# Side-chain changes in a minibinder for general stress protein 26

The target was general stress protein 26 from the Terrabacteria group.

Target sequence: MPEASTVDDPSESVGLLTEKTKDVRFAMMTTIGADGEPHCRPMATTDVGPDGVLWFFTSTDSQKARDVAANPNVGLGYADPGDNLWVSVTGTAELVRDRAKVQELWSAPLKAFFPDGPEDPEVALLRVTPTKGEVWDGPSSAVGRAVAFARTLASGAQTPPGDDVKLEFPGR

Starting binder sequence: SEEEIERLAEQSAAAIAANKAFLRNNGIDMESIAFTTDFEEFGLVAIMYFYKDGSFTMKMRRKKH

Here is the predicted structure of the unmutated complex.
């Protein structure tokens, strides 16, 4: 079994993150509230920008916006159990109200979430800068995927079978 | 759909578990706390519990107005 490897070139880390997450429909964003409690919600997967930054739309009056104000550390989890793919991203988030940036990133499907459109003052962005990542791409067999998932949930005491790649973003 | 919700819930639990290191680095033992997950697209809130044997349980309720 190959042992864990590390990618420490920021451009290569961004590329691998992009490649492994592009077909996973949602990232689960975990934020930490002022009370220390974690809160999670699915966020539609976005392309990783060439600078390695992820942008997500949010309401300024959302739990995630409040949590980020209290604690900017966020986790993004991606999983595709059918392909035995697991991606973890740790990063820092910043609430961004810049109307020009909102307009730049706006797309028609977002009306389902923000019916008043991109000029709604409640529409804002979370700018997430990854600081660490991990990609686990386990065996393709159904048995191997079940074992890998169980080990990931139970403790992480042993690396599941398959490739385990750590992503570093130096200078962040 | 009910199948879509089930797939989302399963994928979500797996994705949350992927963040175990992040949680630990923020002082959270994944197995000792309830996770509140907001599935806003479906008007649902889930409360998830994770166990050391790798399993999880989940309670779902609809958000009401």
């Amino acid at each position: 079994m190959p042992e864990a490897s590390t990618v420490d070139d920021p451009s290569e880390s961004v590329g691998l993150l992009t490649e492994k997450t592009k077909d996973v429909r949602f990232a689960m964003m975990t934020t930490i509230g002022a009370d220390g409690e974690p809160h999670c919600r699915p966020m539609a997967t976005t392309d990783v920008g060439p600078d390695g930054v992820l942008w997500f739309f949010t309401s300024t009056d959302s739990q995630k916006a409040r949590d980020v104000a209290a604690n900017p550390n966020v986790g993004l989890g991606y999983a595709d159990p059918g392909d035995n793919l697991w991606v973890s991203v740790t990063g820092t988030a910043e609430l961004v109200r810049d109307r020009a940036k909102v307009q730049e990133l706006w797309s028609a499907p977002l009306k389902a979430f923000f019916p008043d459109g991109p000029e709604d003052p409640e529409v804002a962005l979370l700018r997430v800068t990854p600081t660490k990542g991990e990609v686990w791409d386990g065996p393709s067999s159904a048995v191997g995927r079940a074992v890998a998932f169980a080990r990931t949930l139970a403790s992480g005491a042993q690396t599941p079978p398959g490739d385990d790649v750590k992503l570093e973003f130096p200078g962040r | 759909s009910e199948e879509e919700i089930e797939r989302l819930a399963e994928q979500s639990a797996a994705a949350i578990a992927a963040n175990k290191a992040f949680l630990r680095n923020n002082g959270i033992d994944m197995e000792s706390i309830a996770f509140t997950t907001d599935f806003e697209e479906f008007g649902l809130v889930a409360i998830m519990y994770f166990y050391k044997d790798g399993s999880f349980t989940m309670k779902m309720r609809r958000k009401k107005h």

All structures and outcomes here reflect how a prediction model saw the interface, and none was measured at the bench.

## The binder's helix and third strand

Design 1 introduced A15H into the starting sequence and was expected to reduce affinity. Ala15, in the binder's helix, had rested against Met28, Gly77 and Tyr78 in the target's strands. With histidine there, the binder could not be placed reliably. A methyl group lets a helix lie close to a sheet, particularly over a glycine, and the larger, more polar imidazole ring probably did not fit.

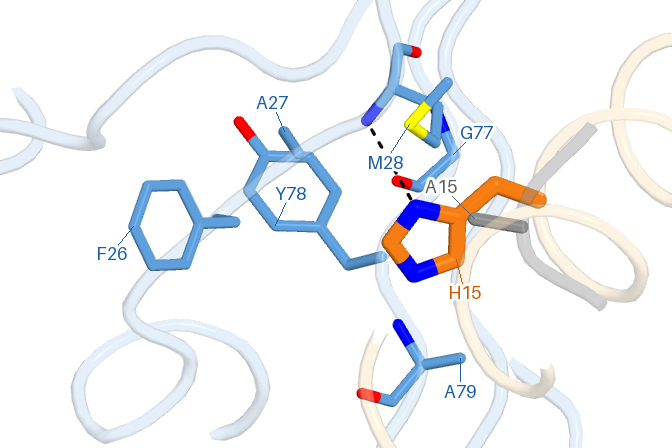
A15H beside target Met28, Gly77 and Tyr78, with the old side chain in gray, the new one in orange and target residues in blue. Each close-up shows one of several predicted models, with close polar atoms joined by dashes; the text counts only contacts that most of the models share.

Design 2, A18F, was also expected to reduce affinity relative to the start. Binder Ala18 lay about one helical turn further along, where its backbone formed a hydrogen bond with target Ser88. The phenylalanine variant gave no dependable arrangement of the two chains. Its rigid aromatic ring may have been the wrong shape for a place where the helix came so near the target.

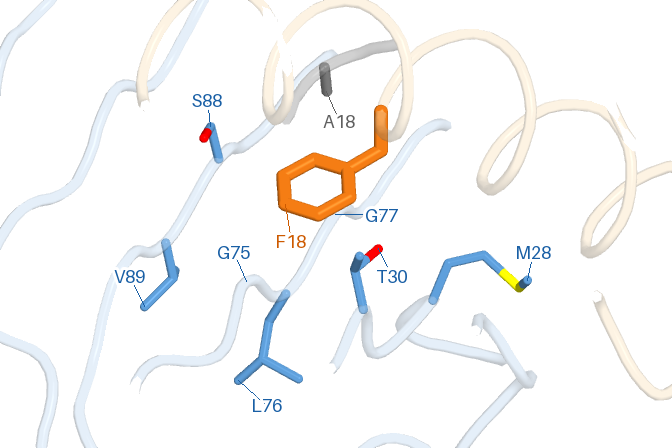
A18F laid onto the earlier design's pose, near target Gly75, Gly77 and Ser88.

A reduction in affinity was predicted for G54V in design 3. Gly54, in the binder's third strand, had made no consistent contact with the target, and the variant's position was uncertain, so the contacts did not explain the result. Glycine can adopt backbone angles that are unfavorable for valine, which made strain in the binder's own fold one possibility.

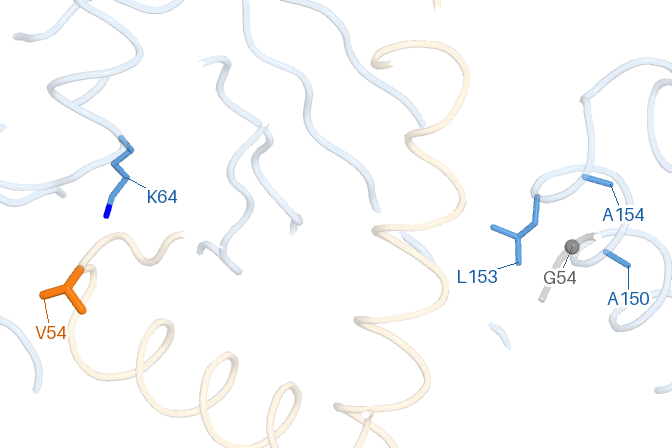
G54V superimposed on the earlier design's pose, with target Lys64, Ala150, Leu153 and Ala154.

In design 4, I16A was expected to weaken binding. Ile16 had extended from the binder's helix to target Met28 and Cys40, whose sulfur-containing side chains offered a nonpolar surface. Once it was shortened to alanine, no well-defined complex emerged. The likely cost was the loss of hydrophobic packing across a gap that a methyl group could not span.

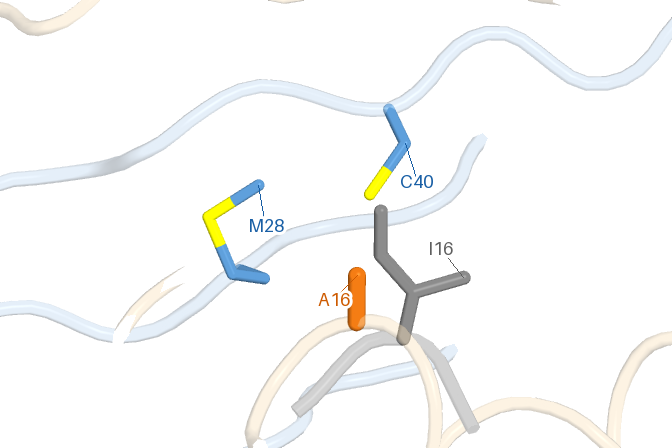
I16A opposite target Met28 and Cys40.

## The helix and its neighboring segments

Design 5 combined N19H/M30Y/E31L, and its expected affinity fell below that of the start. Binder Asn19 had lain against target Gly75 and formed a hydrogen bond with Ser88, whereas Met30 and Glu31, in a binder loop, had no regular partners on the target. The variant lacked a convincing placement. Histidine may have failed to reproduce the geometry of the compact amide, but the loop changes could also have been responsible.

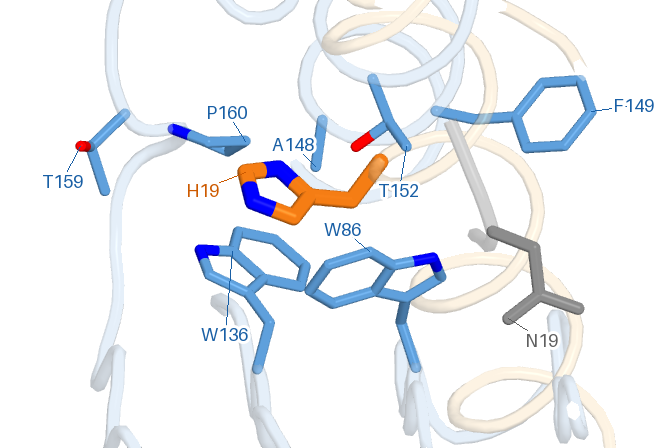
N19H laid onto the earlier design's pose, with target Trp86, Trp136 and Phe149 among the residues drawn.

The changes in design 6, A14V/N25D/K52L, were together expected to reduce affinity. In the binder's helix, Ala14 had only grazed target Ala79 and Trp86, while Asn25, like Lys52 in a binder loop, had no lasting contact. No trustworthy complex was obtained. Valine branches at its β-carbon and suits a helix less well than alanine, although its effect could not be separated from the others.

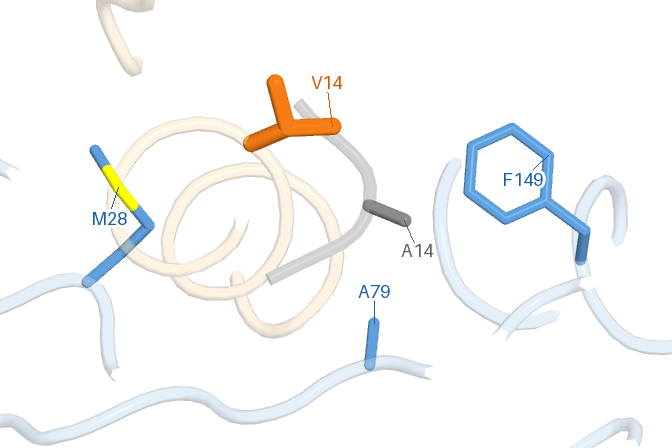
A14V overlaid on the earlier design's pose, near target Met28, Ala79 and Phe149.

For design 7, A14Y/I16L/T36L, the prediction was again reduced affinity. The changes enlarged the lightly engaged binder Ala14, reshaped the side chain facing target Met28 and Cys40, and replaced binder Thr36, whose backbone had hydrogen-bonded to that of target Cys40. The variant's binding position remained unresolved. Crowding by tyrosine, altered packing at position 16 and the loss of a strand-favoring threonine were all plausible causes.

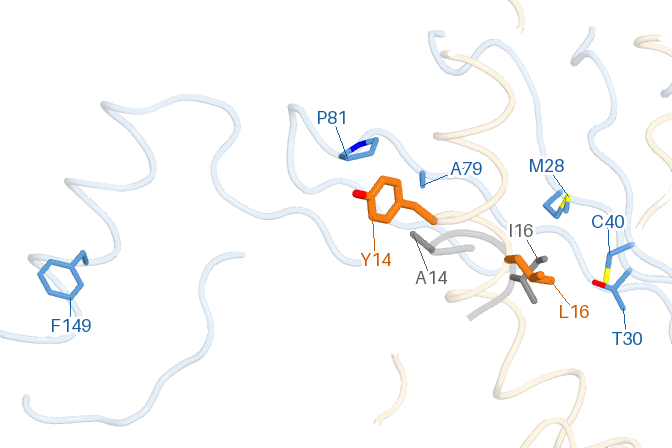
A14Y and I16L with target Met28, Cys40, Ala79 and Pro81.

## The loop, first strand and middle of the helix

Design 8 carried A34F, which was expected to reduce affinity, leaving the start as the current lead. Ala34 sat in the loop just before the binder's first strand and had no stable contact with the target. With phenylalanine, the chains could not be positioned with confidence. The contacts offered no explanation for this loss.

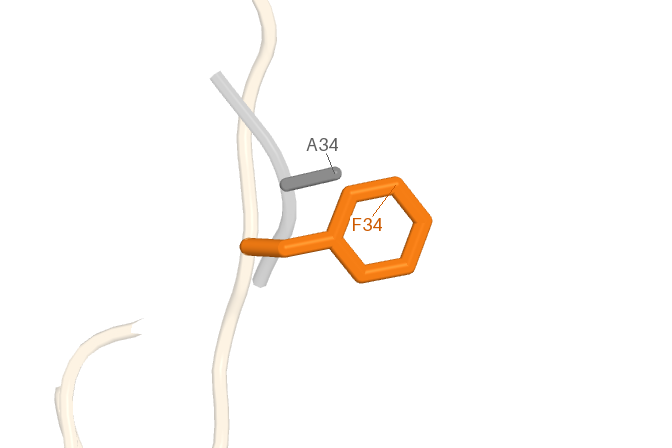
A34F in the binder, with no target residue close enough to be drawn.

Design 9 carried A18I/N25D/T37V, which was expected to enhance affinity greatly, and it became the current lead. Where binder Ala18 had offered a backbone hydrogen bond, Ile18 nestled against target Gly77, Trp86, Trp136 and Leu153. Binder Asp25 formed a salt bridge with target Lys132, an interaction unavailable to the neutral asparagine. In the binder's first strand, Val37 kept the threonine's contact with target Cys40 and also reached Met28. Elsewhere, binder Ser12 and Ala15 lost their packing against target Met28 and Tyr78, respectively.

Each change made chemical sense. Isoleucine brought an aliphatic surface to the tryptophan rings without phenylalanine's broad ring, aspartate complemented a positive charge, and valine replaced a hydroxyl with a methyl beside a nonpolar patch. This design alone could not apportion the gain among them.

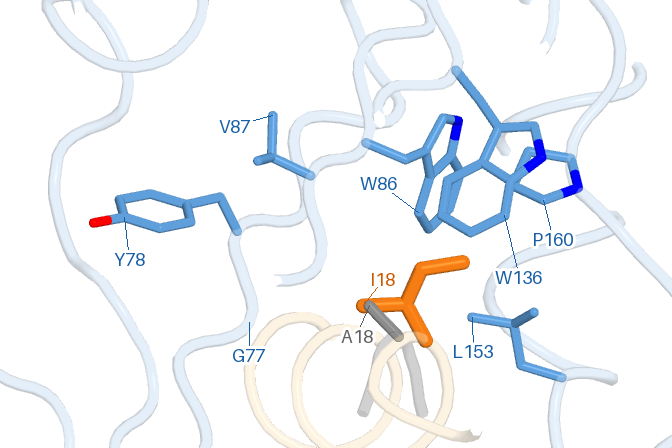
A18I among target Gly77, Trp86, Trp136 and Leu153.

Design 10 reversed one of those changes with I18A, and a large reduction in affinity was expected. Binder Ala18 made its backbone hydrogen bond to target Ser88, but the packing around the tryptophans disappeared and the binder shifted. Its Phe39 gained a contact with target Met28, while its Glu40 lost a salt bridge to target Lys64. In this sequence background, Ile18 appeared to help hold the binder in position, and it was retained.

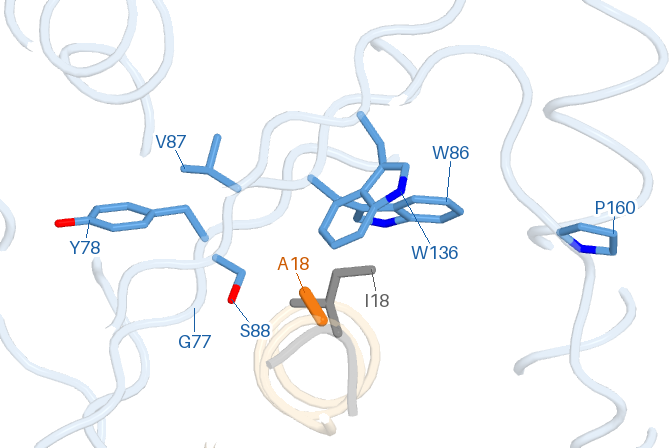
I18A near target Trp86, Ser88 and Trp136.

With S12V/N19A/K20Q, design 11 was expected to reduce affinity sharply. In the current lead's helix, Ser12 had only brushed target Met28, Asn19 had met target Gly75 and Leu76 while hydrogen-bonding to Ser88, and Lys20 had hydrogen-bonded to the backbone of target Leu153. The variant had no reliable binding geometry. Removing the Asn19 amide was a reasonable suspect, consistent with design 5, but neither design changed that residue alone.

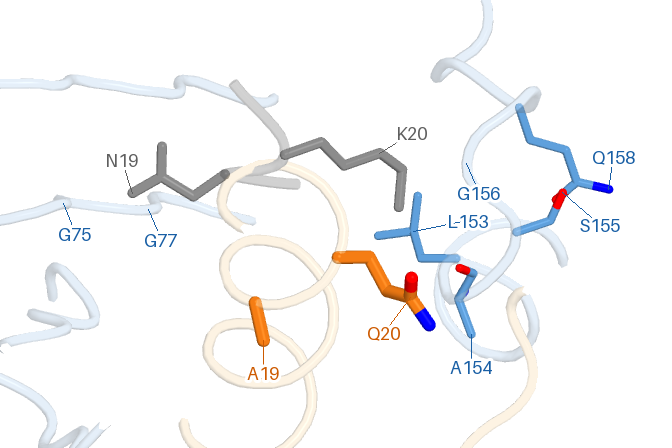
K20Q and N19A laid onto the earlier design's pose, with target Gly75, Gly77 and Leu153.

The single change in design 12, I33H, was expected to enhance affinity and was carried forward in the new current lead. Ile33, in the binder's loop, had touched target Glu37 and Pro38, whereas His33 touched only Pro38. The contacts therefore did not account for the improvement. A more polar side chain may simply have been better suited to a loop beside a charged target residue.

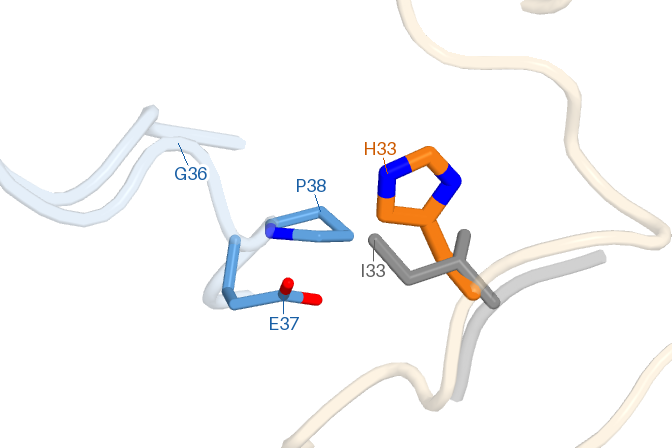
I33H beside target Gly36, Glu37 and Pro38.

## Along the length of the helix

Reduced affinity was expected from design 13, Q11H/F22M/G54N. Binder Gln11 had hydrogen-bonded to the backbone of target Ala79, and histidine instead leaned on Pro81. Binder Phe22 had covered target Thr30, Ile32, Asn73, Val74, Gly75 and Thr90, of which methionine kept only Thr30, Val74 and Thr90. Binder Asn54 lost the glycine's faint contacts around target Arg151 to Ser155.

Other interactions rearranged as well: binder Asn26 gained a hydrogen bond to target Asn73, while binder Thr36 lost its backbone bond to target Pro38. A flat ring probably covered the target's sheet better than a flexible methionine chain, although the outcome belonged to the three changes together.

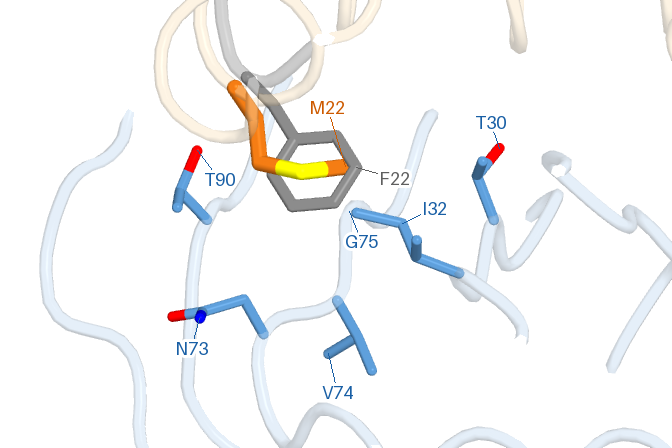
F22M over target Thr30, Ile32, Asn73, Val74, Gly75 and Thr90.

Design 14 made the change I16K, for which the expected loss of affinity was large. Binder Ile16 had still been seated against target Met28 and Cys40, and the lysine variant yielded no credible complex. Burying a charge there would presumably have cost its hydration without supplying a counter-charge. Together with I16A, this suggested a need for both bulk and nonpolar character.

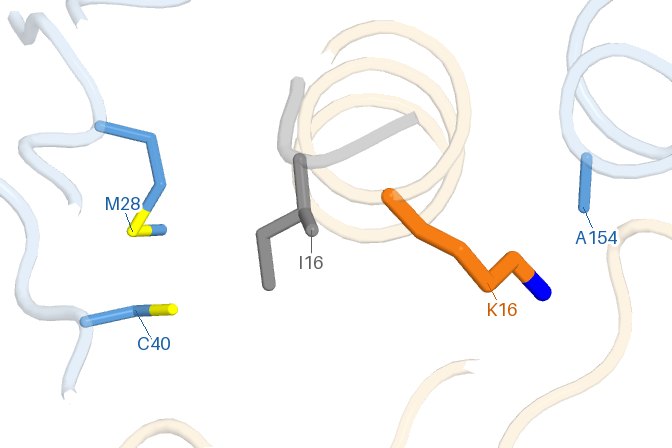
I16K superimposed on the earlier design's pose, near target Met28, Cys40 and Ala154.

Design 15 repeated I18A, now with His33 present, and was expected to leave affinity about unchanged. Binder Ala18 kept the backbone hydrogen bond to target Ser88 but gave up the isoleucine's contacts with Gly77, Trp86, Trp136 and Pro160. Binder Lys20 gained a contact with target Ala154, while binder Ala17 and Thr36 lost interactions with target Leu153 and Pro38, respectively.

The contacts did not explain why a change so costly in design 10 was tolerated here. The value of Ile18 evidently depended on its context. The current lead was kept, with its isoleucine.

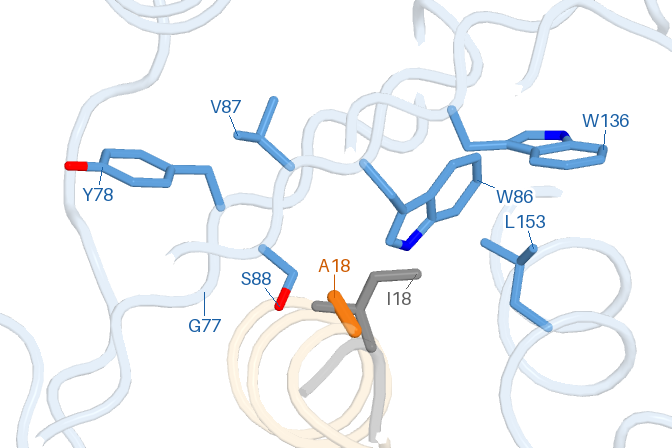
I18A with target Gly77, Trp86, Ser88, Trp136 and Leu153.

In design 16, K20D was expected to enhance affinity, making this variant the current lead. Lys20 in the binder's helix had lain against target Gly156, whereas Asp20 only skimmed target Ala154. Nearby, binder Ala14 gained contacts with target Ala146 and Val147, binder Ala17 exchanged target Leu153 for Arg151, and binder Ile18 lost touch with target Pro160. Aspartate formed no salt bridge, so its benefit may have been indirect, with the shorter, negative side chain letting the target segment around Arg151 settle differently against the helix.

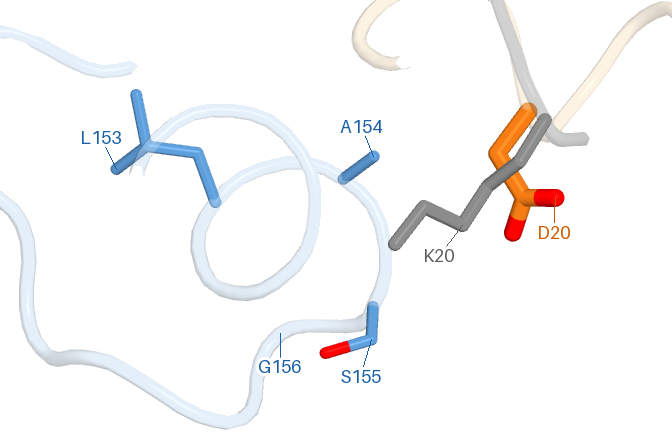
K20D beside target Leu153, Ala154, Ser155 and Gly156.

## The interface as a whole

Design 16 was the best overall. It differed from the start by A18I/K20D/N25D/I33H/T37V, a combination expected to enhance affinity greatly, and its interface was predicted with confidence.

Final binder sequence: SEEEIERLAEQSAAAIAINDAFLRDNGIDMESHAFTVDFEEFGLVAIMYFYKDGSFTMKMRRKKH

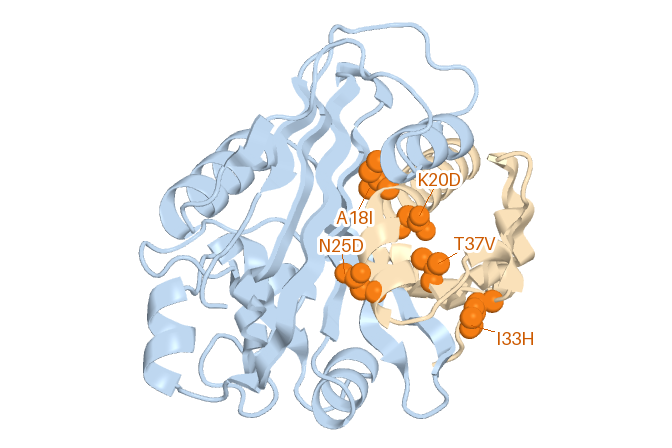
The whole final complex, with the target in pale blue, the binder in pale orange and the side chains that differ from the start as orange spheres.

The predictions favored a binder helix lying close against the target's sheet, with a small residue at position 15 over target Gly77 and a substantial nonpolar one at position 16 against target Met28 and Cys40. At binder position 18, isoleucine suited the surface around target Trp86 and Trp136, although its advantage over alanine was large in one background and absent in another. The best design also kept an amide at position 19 for target Ser88 and an aromatic ring at position 22 over target Thr30 and Val74, and it placed an acid at position 25 beside target Lys132. Support for those three came only from combined changes.

Beside the helix, the favored binder paired the backbone of its Thr36 and Asp38 with the target strand bearing Pro38 and Cys40, while its Val37 joined the nonpolar patch at target Met28. Histidine was preferred to isoleucine at binder position 33, and aspartate to lysine at position 20. The predictions argued against histidine at binder position 15, alanine or lysine at 16, phenylalanine at 18 or 34, and valine in place of Gly54.